Biochemist: The target is a DUF86 domain-containing protein from a Chloroflexota bacterium: MTRKRVYTDYLQDIAHYAEKAEQFVAGLDFEHFAANEEKTLAVTHALQIIGEAASHLPASLKQRYPDVSWVDIVGMRNLIVHGYYLVDLEVVWKTVQIDLPPLREVVAKMQRDLEQSDTDA

The starting minibinder is: PPGRRLRFWRHAAEALEAAQERGPEEEERFVPVYREARELFRRGDDASYRRALRLFEEFEEALQ

Modelled complex:
């Protein structure tokens, strides 16, 4: 019976929803993004899931990838959940454009590293 | 610079959560602080960004 690593599902969620957020804004400028409530809701929800999944990763794992500010990503989810009426769409837009691509790269490496530790035994 | 938006998210969340722990009056007082910090952050320059973060820190200190 193949054991499933608890943290692979959270890493898959981060990767999946980061990709989705980028897809939802693809080809739009900020004005068109901000005018499309379906897209702004979907993207904001994707950011919330990313932060939620990051909050479930153990501190020991996060410490191995310090180029990502995990506490800031979890804080992003906390603002979205607890202060939804404060969430600024320009900050949302810029977060997707600038901060998600490097996060995706680190998460992809984390996934490879976890697979490699399972198979190198 | 990378990470500024993420840090803005976190500092805003921490100040909001501190206000919410105190009650709805303190949360209401946080709203204009957040709006001022957001306007500063939108300017995009280094001094305005640091001032925005300091506004959140000062708000939390005043709750003590």
């Amino acid at each position: 019976m193949t054991r499933k690593r608890v943290y692979t599902d959270y890493l898959q969620d981060i990767a999946h929803y980061a990709e989705k957020a980028e897809q939802f804004v693809a080809g739009l400028d900020f004005e068109h993004f901000a005018a499309n409530e379906e897209k702004t809701l979907a993207v904001t929800h994707a950011l919330q899931i990313i932060g939620e999944a990051a909050s479930h990763l153990p501190a020991s794992l996060k410490q191995r990838y310090p180029d990502v500010s995990w506490v800031d990503i979890v804080g992003m989810r906390n603002l979205i959940v607890h202060g939804y009426y404060l969430v600024d769409l320009e900050v949302v837009w810029k977060t997707v454009q600038i901060d998600l691509p490097p996060l995706r790269e680190v998460v992809a490496k984390m996934q490879r590293d976890l697979e490699q530790s399972d198979t190198d035994a | 610079p990378p990470g500024r938006r993420l840090r803005f998210w976190r500092h805003a969340a921490e100040a909001l959560e501190a206000a919410q722990e105190r009650g709805p009056e303190e949360e209401e007082r946080f709203v204009p602080v957040y709006r001022e910090a957001r306007e500063l952050f939108r300017r995009g320059d280094d001094a305005s960004y640091r001032r925005a973060l300091r506004l959140f820190e000062e708000f939390e200190e005043a709750l003590q």

Where do they meet?

Structural biologist: The binder's first helix lies along a mostly helical stretch of the target, from Val71 to Asp99, with a hydrophobic middle around Met76, Leu79 and Val91. Its second helix reaches target residues Tyr85 to Val91. Every structure and binding change here is computed, and none is confirmed by measurement.

Biochemist: Taking the binder substitutions in turn, is p.Ala12Met bad news for binding?

Structural biologist: Yes, predicted binding suffers badly. Ala12 sits against target Leu79, and with methionine the complex cannot be modelled reliably. There is probably too little room for a long side chain.

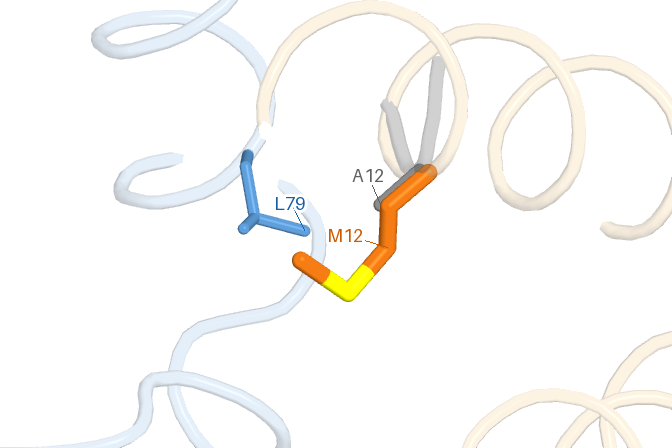
p.Ala12Met beside target Leu79, with the old side chain gray, the new one orange and target residues blue. Each close-up shows one of several predicted models, with close polar atoms joined by dashes; only those that persist from model to model count as bonds in the text.

Biochemist: Is the p.Arg10Ile variant a worse binder than the starting design?

Structural biologist: Yes, it is predicted to be far worse, with no dependable placement on the target. Arg10 touches target Val71 and forms a salt bridge with Asp72. Isoleucine is shorter and uncharged, so losing that pairing is a likely cause.

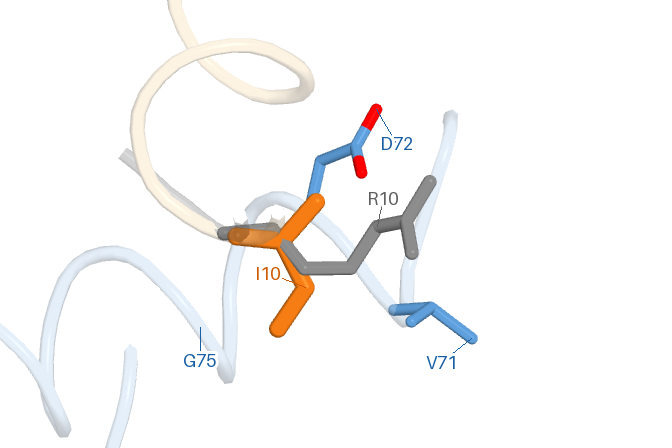
p.Arg10Ile with target Val71, Asp72 and Gly75.

Biochemist: Should I worry about p.Leu6Ala?

Structural biologist: Yes, binding is predicted to worsen sharply, and the binding mode becomes uncertain. Leu6 nestles among target Asp72, Ile73 and Asp99, a space that alanine presumably leaves underfilled.

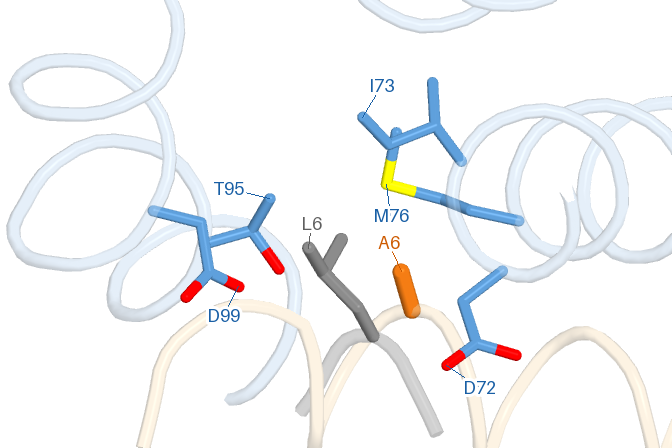
p.Leu6Ala with target Asp72, Ile73, Met76, Thr95 and Asp99.

Biochemist: Would p.Gln20Leu make binding worse or better?

Structural biologist: Much worse in the prediction, again without a trustworthy arrangement. Gln20 hydrogen-bonds to the backbone of target His82. Leucine's side chain cannot do that, which may explain the loss.

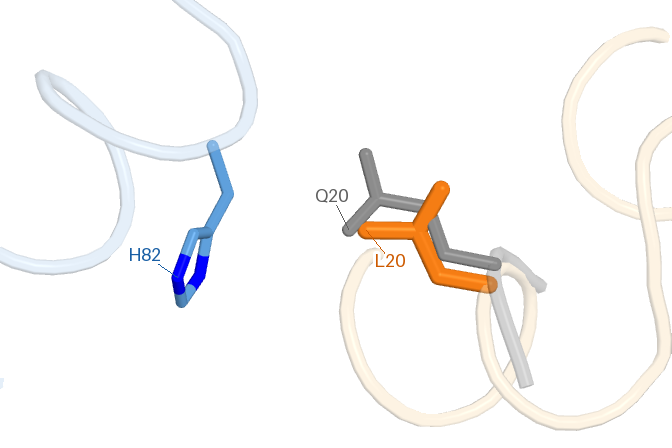
p.Gln20Leu beside target His82.

Biochemist: Should p.Arg5Tyr go into affinity maturation?

Structural biologist: Yes, it boosts predicted binding greatly, and this becomes the working design. Arg5 contacts target Lys94 and Ile98 and forms a salt bridge with Asp99. Tyrosine gives up the bridge but keeps those neighbors and adds Thr95. The binder backbone at positions 5 and 6 now hydrogen-bonds to Asp99, while binder Leu6 trades target Asp72 for Met76, and binder Leu16 reaches target Leu79. Closer seating could be responsible, as could removing a positive charge beside Lys94.

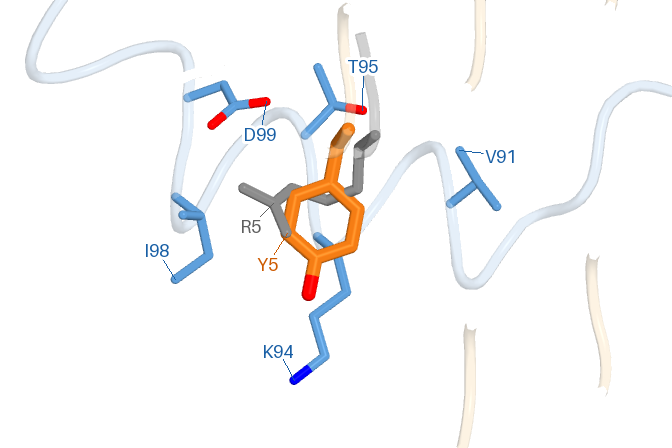
p.Arg5Tyr with target Val91, Lys94, Thr95, Ile98 and Asp99.

Biochemist: Is p.Trp9Met bad news for binding?

Structural biologist: No, the predicted news is neutral, so the working design stands. Trp9, on the first helix, covers target Met76, Leu79, Ile80, Val87, Val91 and Val92 and hydrogen-bonds to Thr95. Methionine retains Met76, Leu79 and Val91 and touches Thr95 without that bond. New contacts, including binder Leu6 with target Thr95, may compensate.

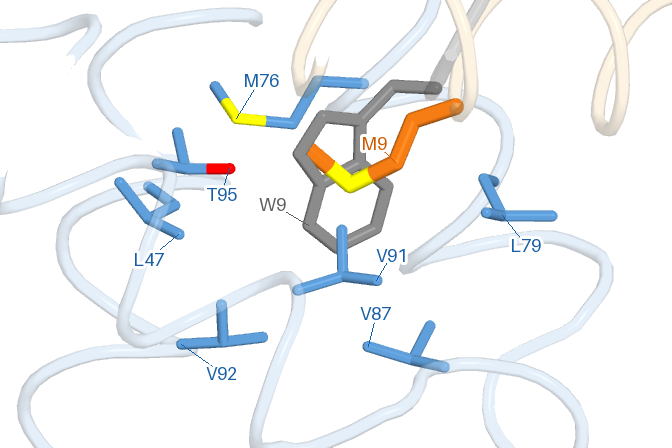
p.Trp9Met with target residues including Met76, Leu79, Val91 and Thr95.

Biochemist: Does the p.Gln20Arg variant bind worse than the working design?

Structural biologist: Yes, it is predicted to be worse. Arginine can donate hydrogen bonds, but here it only grazes target His82. The loss of glutamine's bond to that backbone is the likely cost.

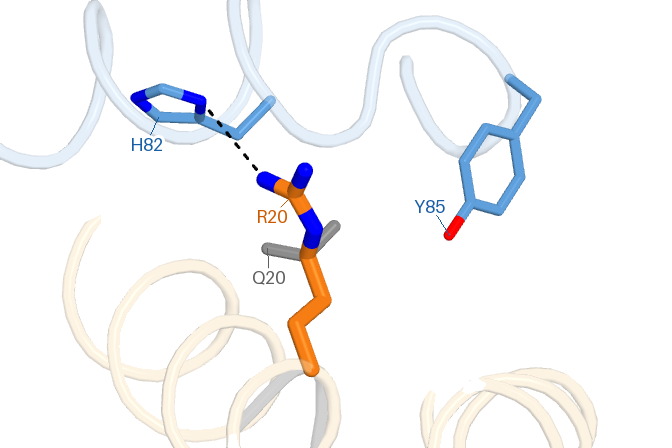
p.Gln20Arg with target His82 and Tyr85.

Biochemist: Should I be concerned about p.Glu27Val?

Structural biologist: Yes, binding is expected to weaken. Glu27, on the second helix, hydrogen-bonds to target Tyr85. Short, nonpolar valine hardly reaches it, suggesting that this spot needs a polar partner.

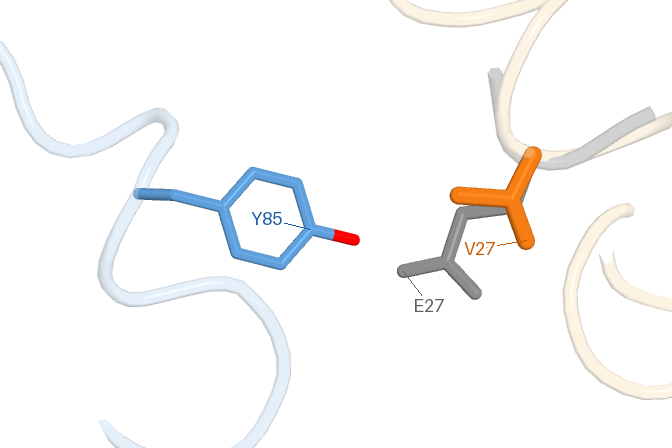
p.Glu27Val beside target Tyr85.

Biochemist: Hypothetically, would p.Arg4Trp hurt or help?

Structural biologist: It is predicted to help, and it joins Tyr5 in the working design. Both arginine and tryptophan only brush target Asp99, and Asp99 loses a hydrogen bond from the backbone of binder Gly3 and side-chain contact with binder Tyr5. The contacts do not explain the gain.

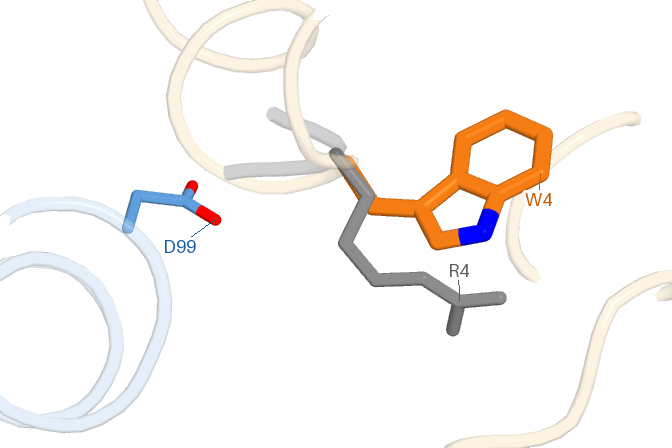
p.Arg4Trp beside target Asp99.

Biochemist: With Trp4 in place, should p.Trp9Met go forward?

Structural biologist: No, it now undermines predicted binding severely. As before, methionine loses target Ile80, Val87 and Val92 and the hydrogen bond to Thr95. This time binder Phe8 also leaves target Val91, and Leu6 gains no contact with Thr95. The smaller side chain seems tolerable only in some surroundings, so the working design keeps Trp9.

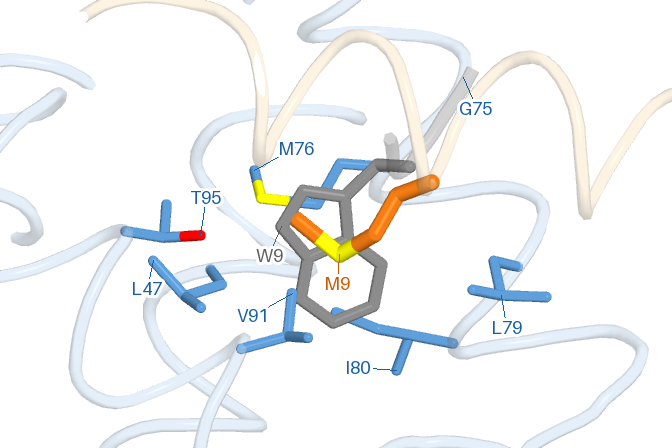
p.Trp9Met with target residues including Met76, Leu79, Ile80, Val91 and Thr95.

Biochemist: Is p.Tyr34Ser bad news?

Structural biologist: No, it is computed to be neutral, and it is not kept. Tyr34, on the second helix, rests against target Leu86 and hydrogen-bonds to its backbone, whereas serine scarcely makes contact. Binder Phe30 and Val31 also cover Leu86, which may make the ring dispensable.

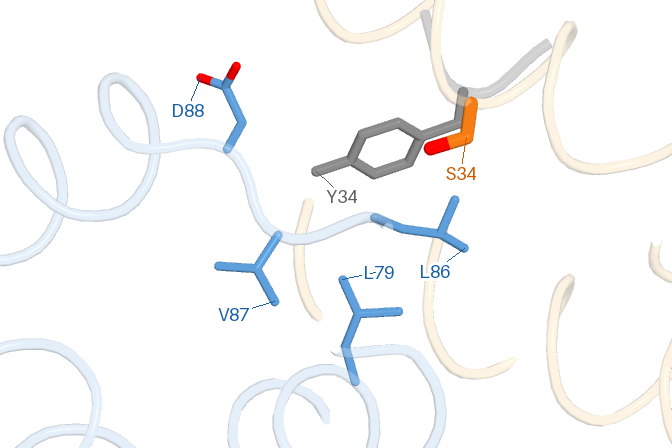
p.Tyr34Ser with target Leu79, Leu86, Val87 and Asp88.

Biochemist: Is the p.Tyr5Ser variant worse than the working design?

Structural biologist: No, it is predicted to be equivalent, so Tyr5 stays. Serine touches only target Thr95, giving up Val91, Lys94, Ile98 and the backbone hydrogen bond to Asp99. That suggests the earlier gain owes more to removing arginine than to adding a ring.

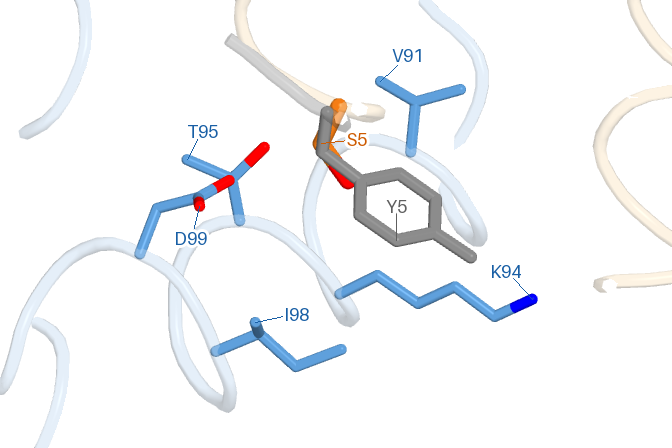
p.Tyr5Ser with target Val91, Lys94, Thr95, Ile98 and Asp99.

Biochemist: Should I worry about p.Gln20Arg in the Trp4 background?

Structural biologist: No, here it leaves predicted binding about the same, and Gln20 stays. This time arginine does preserve the hydrogen bond to the backbone of target His82. Across the position 20 variants, that bond appears to be what matters.

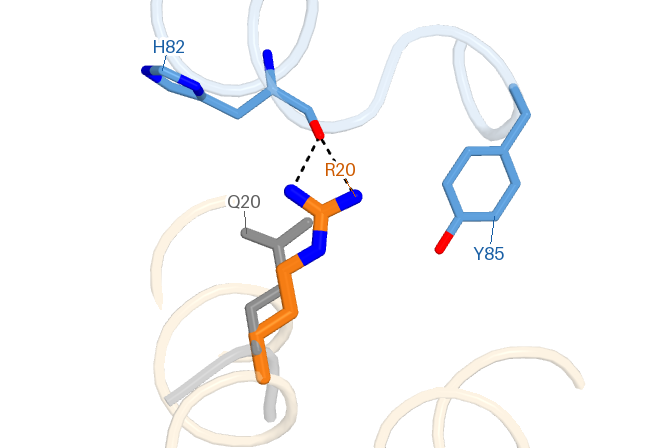
p.Gln20Arg with target His82 and Tyr85.

Biochemist: Would p.Arg42Gln make binding worse or better?

Structural biologist: Neither, by the prediction, so the working design is unchanged. On the second helix, Arg42's salt bridge with target Glu90 gives way to a hydrogen bond from glutamine. A neutral polar partner seems sufficient.

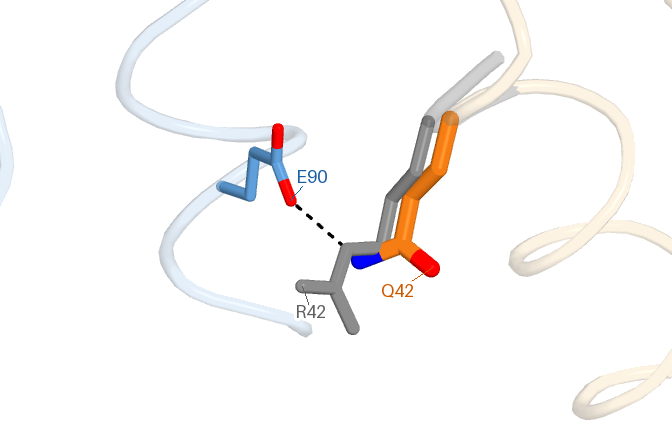
p.Arg42Gln beside target Glu90.

Biochemist: Should the reversion p.Tyr5Arg go forward?

Structural biologist: No, predicted binding falls steeply. Arginine restores the salt bridge with target Asp99, but loses Val91 and Thr95, and the backbone hydrogen bonds from binder positions 5 and 6 to Asp99 disappear. Serine loses those bonds without penalty, so I suspect the positive charge near target Lys94.

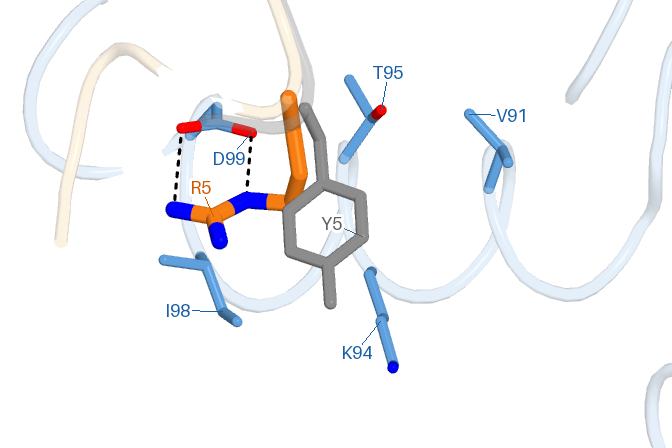
p.Tyr5Arg with target Val91, Lys94, Thr95, Ile98 and Asp99.

Biochemist: Is p.Tyr5Lys bad news for binding?

Structural biologist: Yes, binding is predicted to suffer heavily. Lysine keeps none of tyrosine's contacts and finds no lasting partner on the target. Both basic residues fare badly where both uncharged ones do well, which fits repulsion from target Lys94 without proving it.

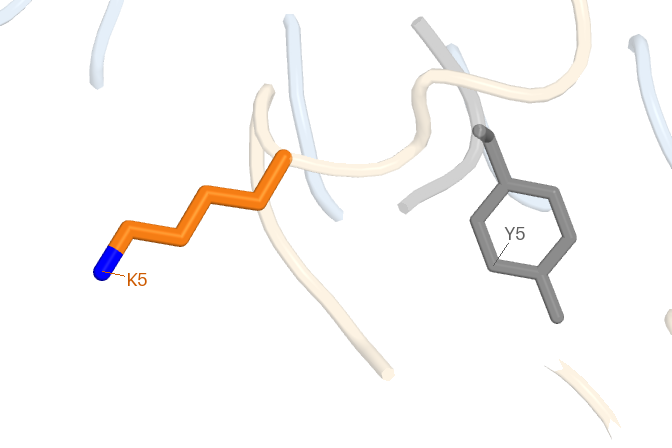
p.Tyr5Lys with the old binder laid onto the new pose, and no target residue close enough to be drawn.

Biochemist: Which design comes out best overall?

Structural biologist: The one carrying p.Arg4Trp+p.Arg5Tyr, which has a confidently modelled interface and is predicted to bind far better than the start: PPGWYLRFWRHAAEALEAAQERGPEEEERFVPVYREARELFRRGDDASYRRALRLFEEFEEALQ

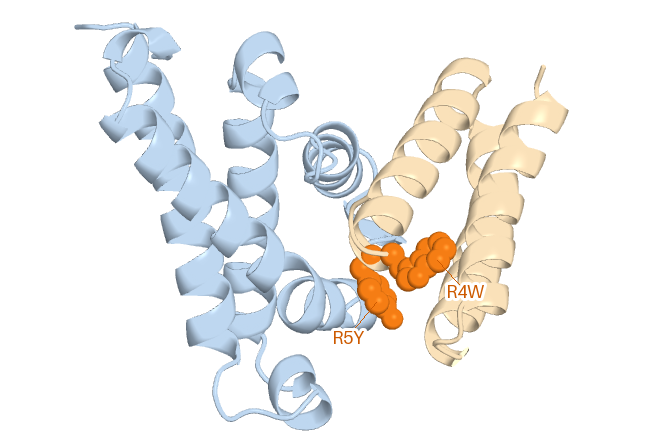
The whole final complex, with the target pale blue, the binder pale orange and the side chains changed by p.Arg4Trp+p.Arg5Tyr as orange spheres.

Biochemist: So what does this target want from a binder?

Structural biologist: The predictions favor a hydrophobic core on the binder's first helix: Leu6 against target Ile73 and Met76, a large Trp9 across the patch around Leu79 and Val91, and a small Ala12 against Leu79. Around it, they favor binder Arg10 paired with target Asp72, a hydrogen-bond donor at 20 for the His82 backbone, most dependably glutamine, and Glu27 for Tyr85. They prefer an uncharged residue at binder position 5 and, for unclear reasons, tryptophan over arginine at 4. Positions 34 and 42 each accept a smaller polar residue. They argue against positive charge at 5, even with a salt bridge on offer, and against extra bulk at 12, shrinking 6 or 9, or nonpolar replacements at 10, 20 and 27.